The target was a PX domain-containing protein from Rhabditida.

Target sequence: MALLKMDDMMPHLERNSIISIPSYRTNEAANYACYKIQINLDSYTWTVERRYSEFVAFDVKRFPDRKKSFLPPKKYVRNMDPEFLTERRLELEKYIRTVMELELWLQKKNLNSQLPKLLARFLDFHQYVSSFTLTLSIHLFMEYEMLIKELKLIE

Starting minibinder: SKARALLKLLKLLEESTNVKLISDLYIAHPFIKDNDDIEDQIEIIKNAIDNVKDYIKKDDDEENQKEYKKVLKELEEIYEELKEELEEQ

The predicted pose of the binder on its target:
């Protein structure tokens, strides 16, 4: 499925098209939002819901030495403002896409063998670990090459 | 400019073998590329600078120190270029 789309559209791009966060839902009684992460990888399509605090837990576990996180900052929003939640959704989407690309890049440099497992658990890939590594590597490699080409075309 | 900053970040990424630096620079790049607000771009670079300064404080390895200091200098140059661009707006 994904290979056919990449054939026709060179889809692109500067962006990882494997992961998106198309929506969120709220539990106003408990005053939190769950972000719906959608993964499209070859013939596999699934969703996983994650709260902001789960992104924080992932970030701390993945980057334990970092003084300043690149995760969008925690904000105390009592009424679950839709504009805020939309902005956070887009920033979390960018964050998780970039982390996936980083994992591929580190694997190519042979610098970390544990990172696909942590990311795979966060994205609920645990049932497809062997498929995950190969397929993800192919898709992220293609997106990395497009990024490099685009930067060179800018200057 | 933003394009110049992005090219400097890419060059630093390709030259580095330090996982902490790679992780910070790789993540910072798309947050700058996809953000047209120059004040946000400056904040992202400042966070990367703060991280590298912290690595310099905590990591005694001489080879790592050489790389951290080189990268810090380049990040500070990017920071100053963005600040100048902001003042021209």
């Amino acid at each position: 499925m994904a290979l056919l789309k990449m054939d026709d559209m060179m889809p692109h791009l500067e962006r990882n098209s494997i992961i998106s966060i198309p929506s969120y839902r709220t539990n106003e009684a408990a005053n939190y939002a769950c972000y719906k992460i959608q993964i499209n990888l070859d013939s596999y399509t699934w969703t996983v819901e994650r709260r902001y605090s789960e992104f924080v837990a992932f970030d701390v576990k993945r980057f334990p030495d970092r003084k300043k996180s690149f995760l969008p900052p925690k904000k105390y929003v009592r009424n679950m403002d839709p504009e805020f939640l939309t902005e956070r959704r887009l920033e979390l989407e960018k964050y998780i896409r970039t982390v996936m690309e980083l994992e591929l890049w580190l694997q190519k440099k042979n610098l970390n063998s544990q990172l696909p497992k942590l990311l795979a658990r966060f994205l609920d890939f645990h049932q497809y670990v062997s498929s995950f590594t190969l397929t993800l590597s192919i898709h992220l490699f293609m997106e990395y090459e497009m990024l490099i080409k685009e930067l060179k075309l800018i200057e | 400019s933003k394009a110049r900053a992005l090219l400097k970040l890419l060059k630093l990424l390709e030259e580095s073998t330090n996982v902490k630096l790679i992780s910070d620079l790789y993540i910072a790049h798309p947050f700058i590329k996809d953000n047209d607000d120059i004040e946000d771009q400056i904040e992202i670079i400042k966070n990367a600078i703060d991280n590298v300064k912290d690595y310099i404080k905590k990591d005694d390895d001489e080879e790592n120190q050489k790389e951290y200091k080189k990268v810090l200098k380049e990040l500070e140059e990017i920071y100053e270029e963005l600040k100048e661009e902001l003042e021209e707006q």

Nothing was measured in a lab: every structure and effect described here was a computer prediction.

The first design made the substitution p.Asn51Ala in the binder's third helix, and predicted affinity fell sharply. Asn51 had hydrogen-bonded to the backbone of target Lys67 and Lys68 while resting against Lys68. With alanine, no reliable binding pose emerged. A methyl group cannot replace an amide's hydrogen bonds, so the binder probably lost an anchor on this target loop.

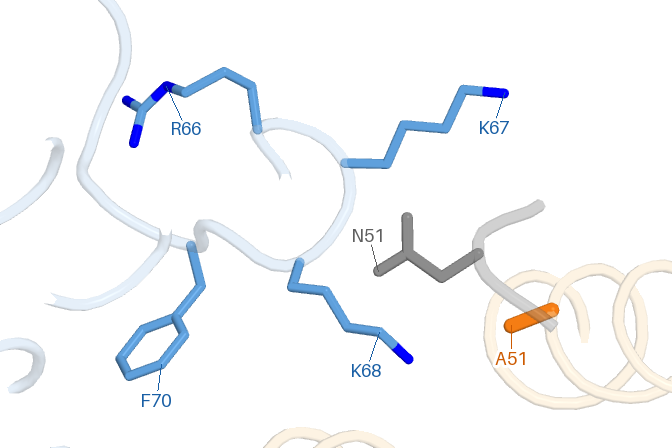
The p.Asn51Ala site, with the old side chain gray, the new one orange, and target Arg66, Lys67, Lys68 and Phe70 blue. Throughout, dashed lines are the polar contacts of just the one model drawn; a bond that most other predictions lack is treated as absent in the text.

In the second helix, p.Phe31Leu was predicted to be advantageous. Phe31 had lain against target Lys94 and Tyr95, whereas leucine touched Lys94 and Phe70. Nearby, binder Asp34 gained a salt bridge to Lys94. The smaller, still hydrophobic side chain may have fitted better between the target's helix and loop. This became the working design.

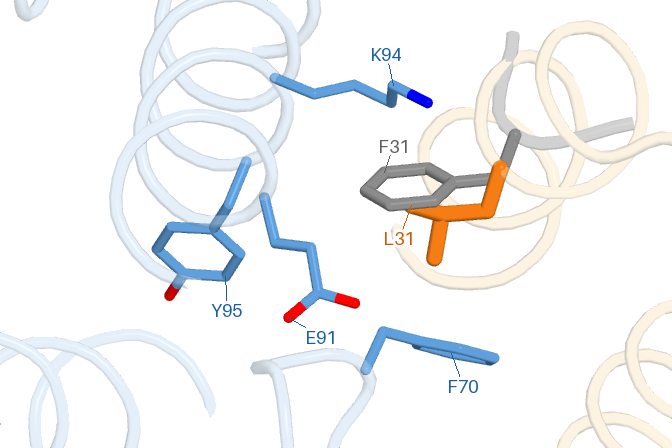
The p.Phe31Leu substitution beside target Phe70, Glu91, Lys94 and Tyr95.

Next came p.Ile44Ala in the third helix, which was expected to reduce affinity. Isoleucine had reached target Phe70, but alanine made no lasting contact. Binder Ser23, Asp24 and Tyr26 also lost their packing against target Phe63, Phe70 and Thr98, respectively, suggesting that Ile44 helped seat the neighboring helix in this design. Isoleucine stayed.

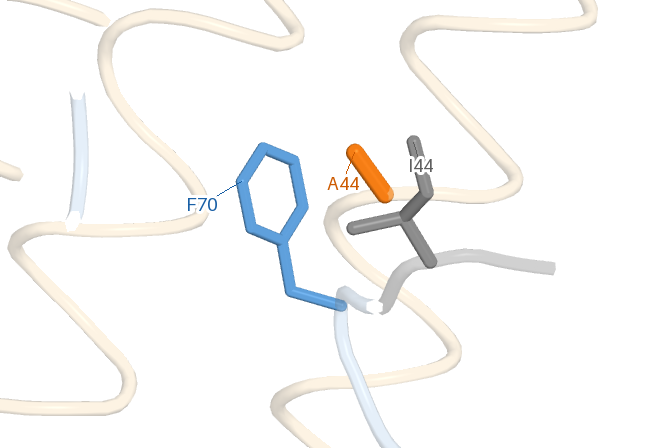
The p.Ile44Ala substitution opposite target Phe70.

Combining p.Ile27Phe in the second helix with p.Glu39Lys in the third caused a large drop in predicted affinity. Ile27 had nestled among target Phe63, Phe70, Thr98 and Leu102, while Glu39 had no consistent partner on the target. The variant could not be placed with confidence, and the effect of the added bulk could not be separated from that of the charge reversal. Neither was kept.

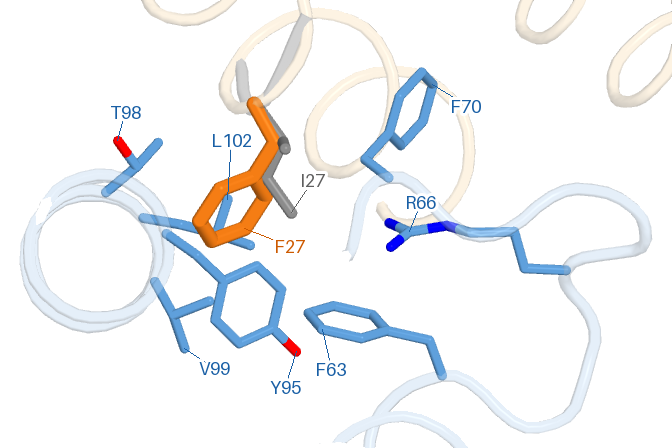
The p.Ile27Phe substitution overlaid on the earlier pose, among target residues including Phe63, Phe70, Thr98 and Leu102.

The pairing of p.Glu15Trp in the first helix and p.Tyr26Gln in the second was predicted to be severely damaging. Glu15 had only grazed target Lys109, but Tyr26 had spread across Thr98, Glu101, Leu102 and Trp105 on the target helix. Polar glutamine may have covered that partly greasy surface poorly, although the bulky tryptophan could also have interfered. The design gave no dependable pose and was dropped.

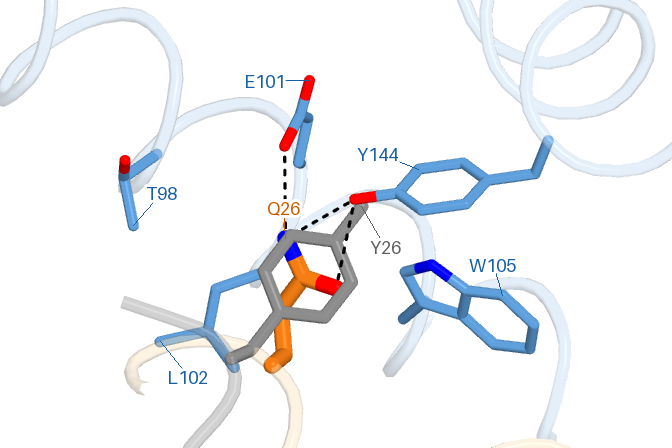
The p.Tyr26Gln substitution near target Thr98, Glu101, Leu102 and Trp105.

With p.Asp24Asn and p.Ile27Phe together in the second helix, predicted affinity fell steeply. Asp24 had formed a salt bridge with target Arg66 and leaned on Phe70, next to the hydrophobic patch occupied by binder Ile27. Asparagine is similar in shape but uncharged, so losing the salt bridge was a plausible cause. With two changes and no trustworthy pose, that remained an inference. The working design stood.

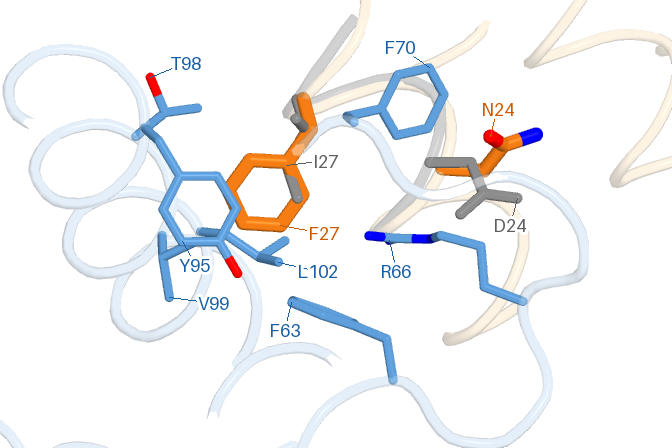
The p.Asp24Asn and p.Ile27Phe substitutions overlaid on the earlier pose, near target Phe63, Arg66 and Phe70.

Two third-helix substitutions, p.Ala48Leu and p.Asn51Leu, were expected to reduce affinity greatly. Ala48 had just brushed target Phe70, and Asn51 had held the backbone of target Lys67 and Lys68. The variant found no convincing placement and was set aside. Leucine is close to asparagine in size but, like alanine, offers no side-chain hydrogen bonds. This fitted a need for the amide, though crowding at position 48 could have contributed.

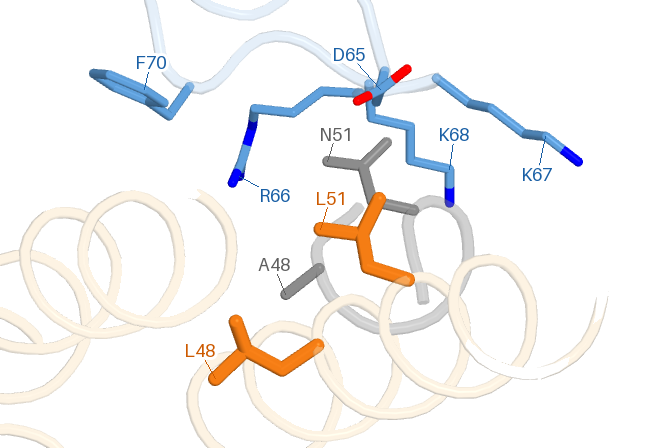
The p.Ala48Leu and p.Asn51Leu substitutions alongside target Lys67, Lys68 and Phe70.

Predicted affinity rose with p.Pro30Ser in the second helix and p.Asn35Tyr in the following loop. Proline had simply rested on target Thr98; serine kept that contact and hydrogen-bonded to Thr98 and Glu101. Tyr35 reached target Lys94, where asparagine had made no regular contact. Binder Leu31 and Asn47 gained packing, while Glu14, Val19 and Ser23 gave up contacts. Either the new hydrogen bonds or the tyrosine's reach could have helped, and both substitutions entered the working design.

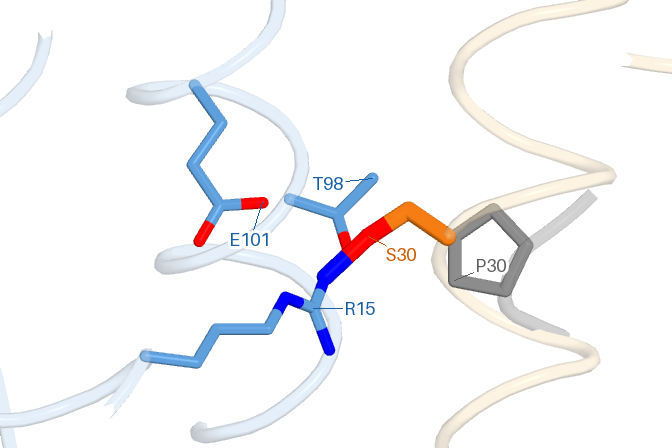
The p.Pro30Ser substitution with target Arg15, Thr98 and Glu101.

The first-helix substitution p.Lys11Asp was predicted to be tolerated, with little effect either way. Neither side chain engaged the target consistently, which probably explained why reversing the charge mattered so little. Binder Asp34 picked up a backbone hydrogen bond with target Lys94, but the substitution was not carried forward.

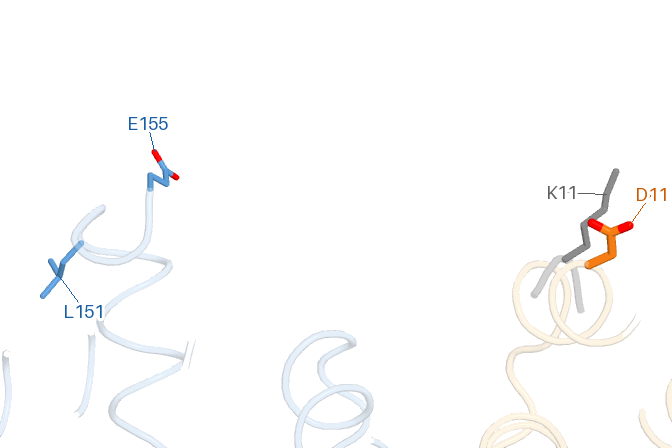
The p.Lys11Asp substitution with target Leu151 and Glu155.

A design carrying p.Val19Pro and p.Ile27Phe, both in the second helix, was expected to enhance affinity and became the working design. Valine had contacted target Leu111, whereas proline only skimmed Leu106. Phe27 kept isoleucine's contacts with target Phe63, Phe70 and Thr98, gave up Leu102, and added Arg66, Tyr95 and Val99. Among other adjustments, binder Ser23 gained a hydrogen bond to target Arg66, and Ser30 lost its bond to target Glu101.

The ring appeared to fill the hydrophobic patch more fully, yet it had also been present in two designs with much lower predicted affinity. Proline, often accommodated near the start of a helix, may have helped position it, or the earlier partner substitutions may have done the harm. No design tested it alone.

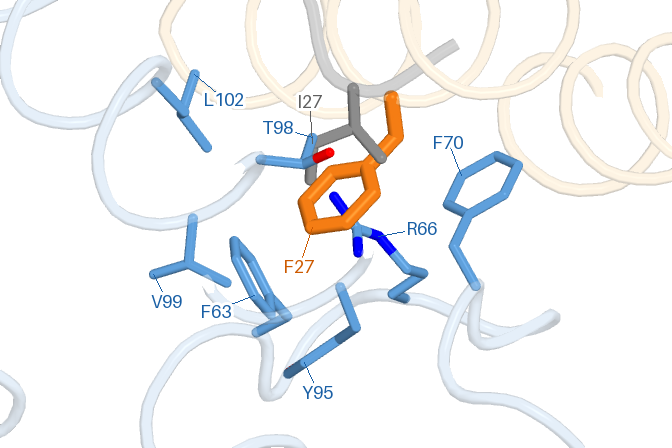
The p.Ile27Phe substitution among target Phe63, Arg66, Phe70, Tyr95, Thr98, Val99 and Leu102.

Introducing p.Phe27Asp in the second helix and p.Asp54Asn in the third was predicted to be highly damaging. The broad contacts of Phe27, and that of Asp54 with target Lys67, gave way to an uncertain pose. Burying a carboxylate among hydrophobic side chains is costly and was the likelier problem, but removing a negative charge beside Lys67 might have added to it. Both were discarded.

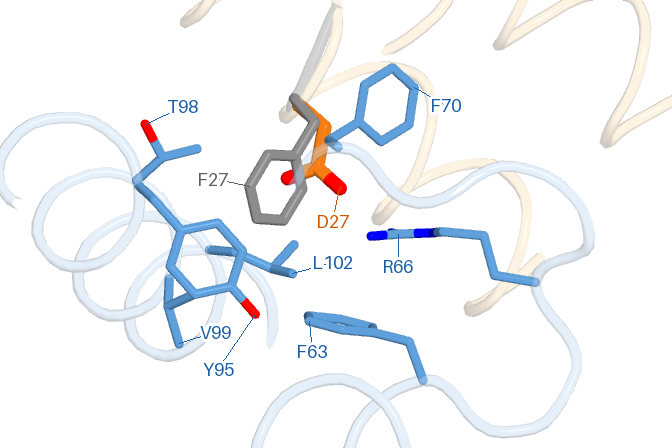
The p.Phe27Asp substitution overlaid on the earlier pose, near target Phe63, Phe70, Tyr95 and Val99.

On its own, p.Phe27Val lowered predicted affinity. Of all the target residues the ring had touched, valine reached only Phe70. The binder shifted, and its Asp24 slipped off Phe70. Hydrophobic character alone was apparently not enough here, and the side chain also needed the size to span the patch. Phe27 was retained.

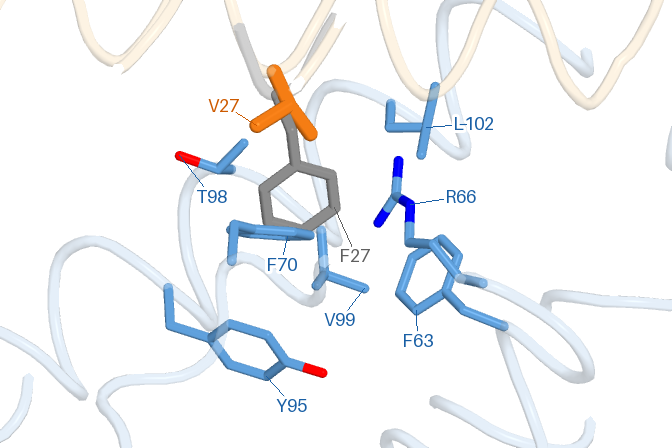
The p.Phe27Val substitution facing target Phe63, Phe70, Tyr95 and Thr98.

When p.Ile44Ala was tried on the updated working design, predicted affinity was about unchanged. By now Ile44 made only glancing contact with target Phe70, as did alanine. Binder Asn47 gained a hydrogen bond to the backbone of target Ser69, and Asp50 a salt bridge to target Lys68, while binder Ser23, Phe27 and Leu31 lost contacts. The substitution probably cost less than before because isoleucine was contributing less. It was not adopted.

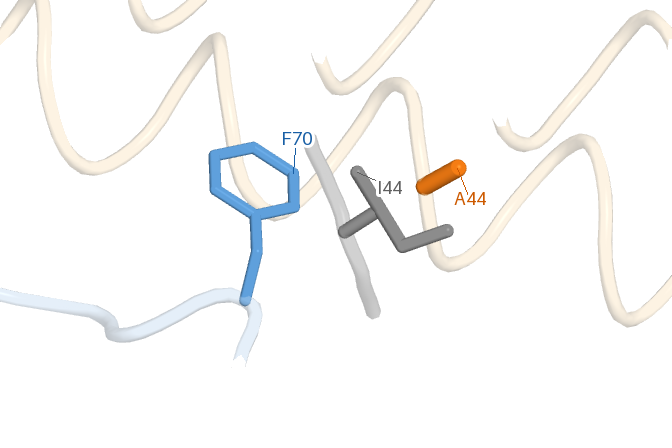
The p.Ile44Ala substitution next to target Phe70.

Together, p.Ser23Tyr in the second helix and p.Asn47Tyr in the third were predicted to be neutral. Serine had hydrogen-bonded to target Arg66 and touched Leu102. Tyr23 covered Arg62, Phe63, Leu102 and Leu106, with a backbone hydrogen bond to Arg66, and Tyr47 added target Phe70 to the existing Lys68 contact. However, binder Leu13 and Glu14 lost their backbone hydrogen bonds with target Lys109. Gains and losses may have canceled out, and the working design stayed as it was.

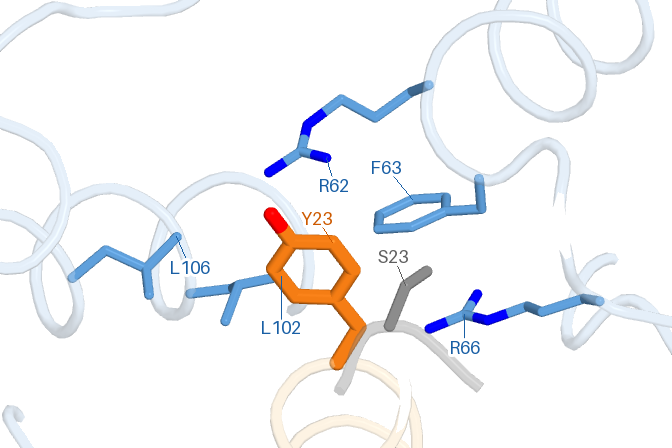
The p.Ser23Tyr substitution with target Arg62, Phe63, Arg66, Leu102 and Leu106.

In the first helix, p.Leu10Asn and p.Leu13Tyr left predicted affinity roughly level. Position 10 had no stable target contact before or after. Tyr13 lay against target Trp105 as leucine had, but lacked its backbone hydrogen bond with Lys109. This edge of the interface seemed to accept either bulky side chain, and neither substitution was kept.

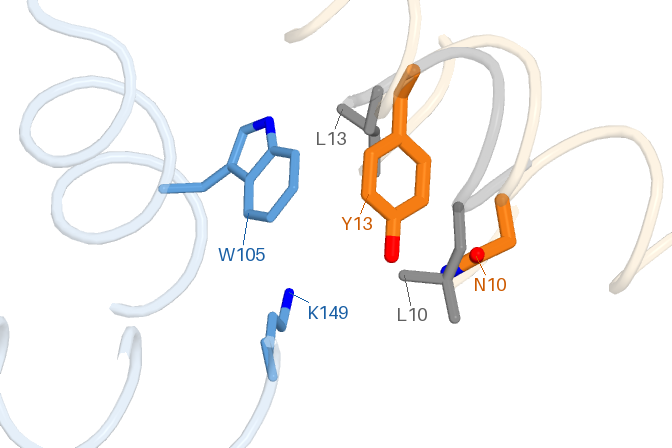
The p.Leu10Asn and p.Leu13Tyr substitutions near target Trp105 and Lys149.

The combination of p.Asp24Phe in the second helix and p.Asn47His in the third was expected to reduce affinity drastically. Phe24 still touched target Phe70 but could not form aspartate's salt bridge with Arg66. His47 kept the contact with target Lys68 and added Phe70, and the binder moved on the target. Both designs that removed Asp24 had now fared badly, pointing to its charge, although neither changed it alone. The pair was rejected.

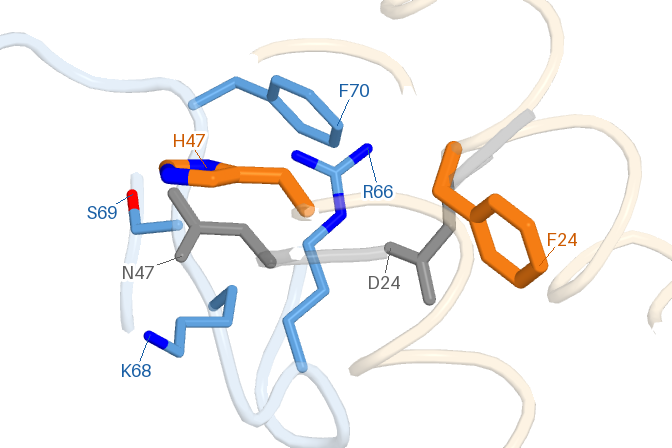
The p.Asp24Phe and p.Asn47His substitutions beside target Arg66, Lys68, Ser69 and Phe70.

With p.Tyr26Val and p.Lys33Arg in the second helix, predicted affinity rose. Valine still met target Glu101, Leu102 and Trp105, giving up tyrosine's contact with Thr98 and its hydrogen bond to Glu101. Arg33 formed a salt bridge with Glu101, whereas lysine had lacked a steady partner. Binder Ser30 regained its hydrogen bond to Glu101 while losing those to target Lys94, and binder Leu10 and Ile22 settled against target Trp105 and Lys109, respectively. A compact hydrophobic residue may have left Glu101 more accessible to arginine, though the contributions were not separated. Both were kept.

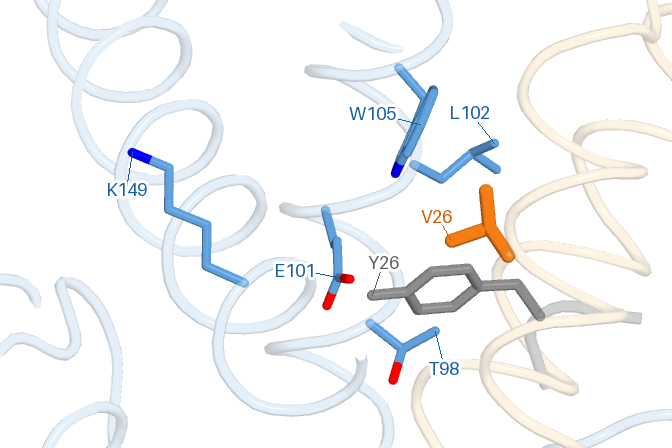
The p.Tyr26Val substitution against target Thr98, Glu101, Leu102 and Trp105.

That design was the best overall, with predicted affinity far above the starting binder's and a confidently modelled interface. It carried p.Val19Pro, p.Tyr26Val, p.Ile27Phe, p.Pro30Ser, p.Phe31Leu, p.Lys33Arg and p.Asn35Tyr.

Final sequence: SKARALLKLLKLLEESTNPKLISDLVFAHSLIRDYDDIEDQIEIIKNAIDNVKDYIKKDDDEENQKEYKKVLKELEEIYEELKEELEEQ

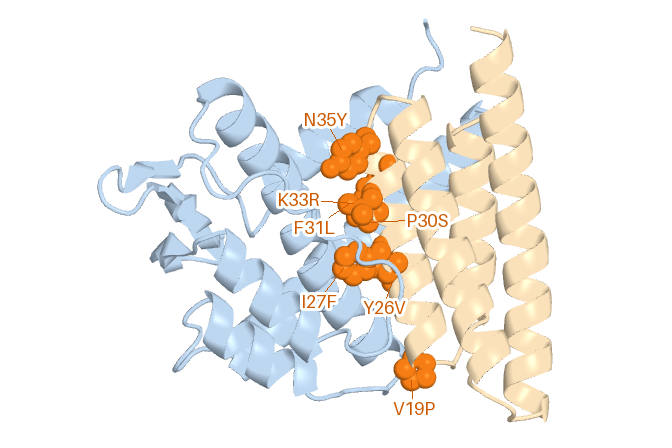
The final complex, with the target pale blue, the binder pale orange, and side chains that differ from the start as orange spheres.

For this target, the predictions favored a second helix with a large hydrophobic residue at binder position 27, where phenylalanine, introduced with Pro19, spanned the patch around target Phe63, Phe70, Tyr95 and Val99. Smaller hydrophobic residues suited its flanks: Leu31 against target Phe70 and Lys94, and Val26 against target Leu102 and Trp105.

Around that core, they favored matched polar groups. Binder Asp24 paired with target Arg66, Asn51 held the backbone of target Lys67 and Lys68, and Ser30 and Arg33 engaged target Glu101. Of these, only Asn51 was tested by a lone substitution.

The predictions argued against a small or charged residue at binder position 27, a nonpolar one at 51 and, less certainly, an uncharged one at 24 or glutamine at 26. Positions 10, 11 and 13 were forgiving, and extra aromatic packing at 23 and 47 brought no net gain. Because the same substitutions at 27 and 44 fared differently in different company, each preference was best read in the context of the design around it.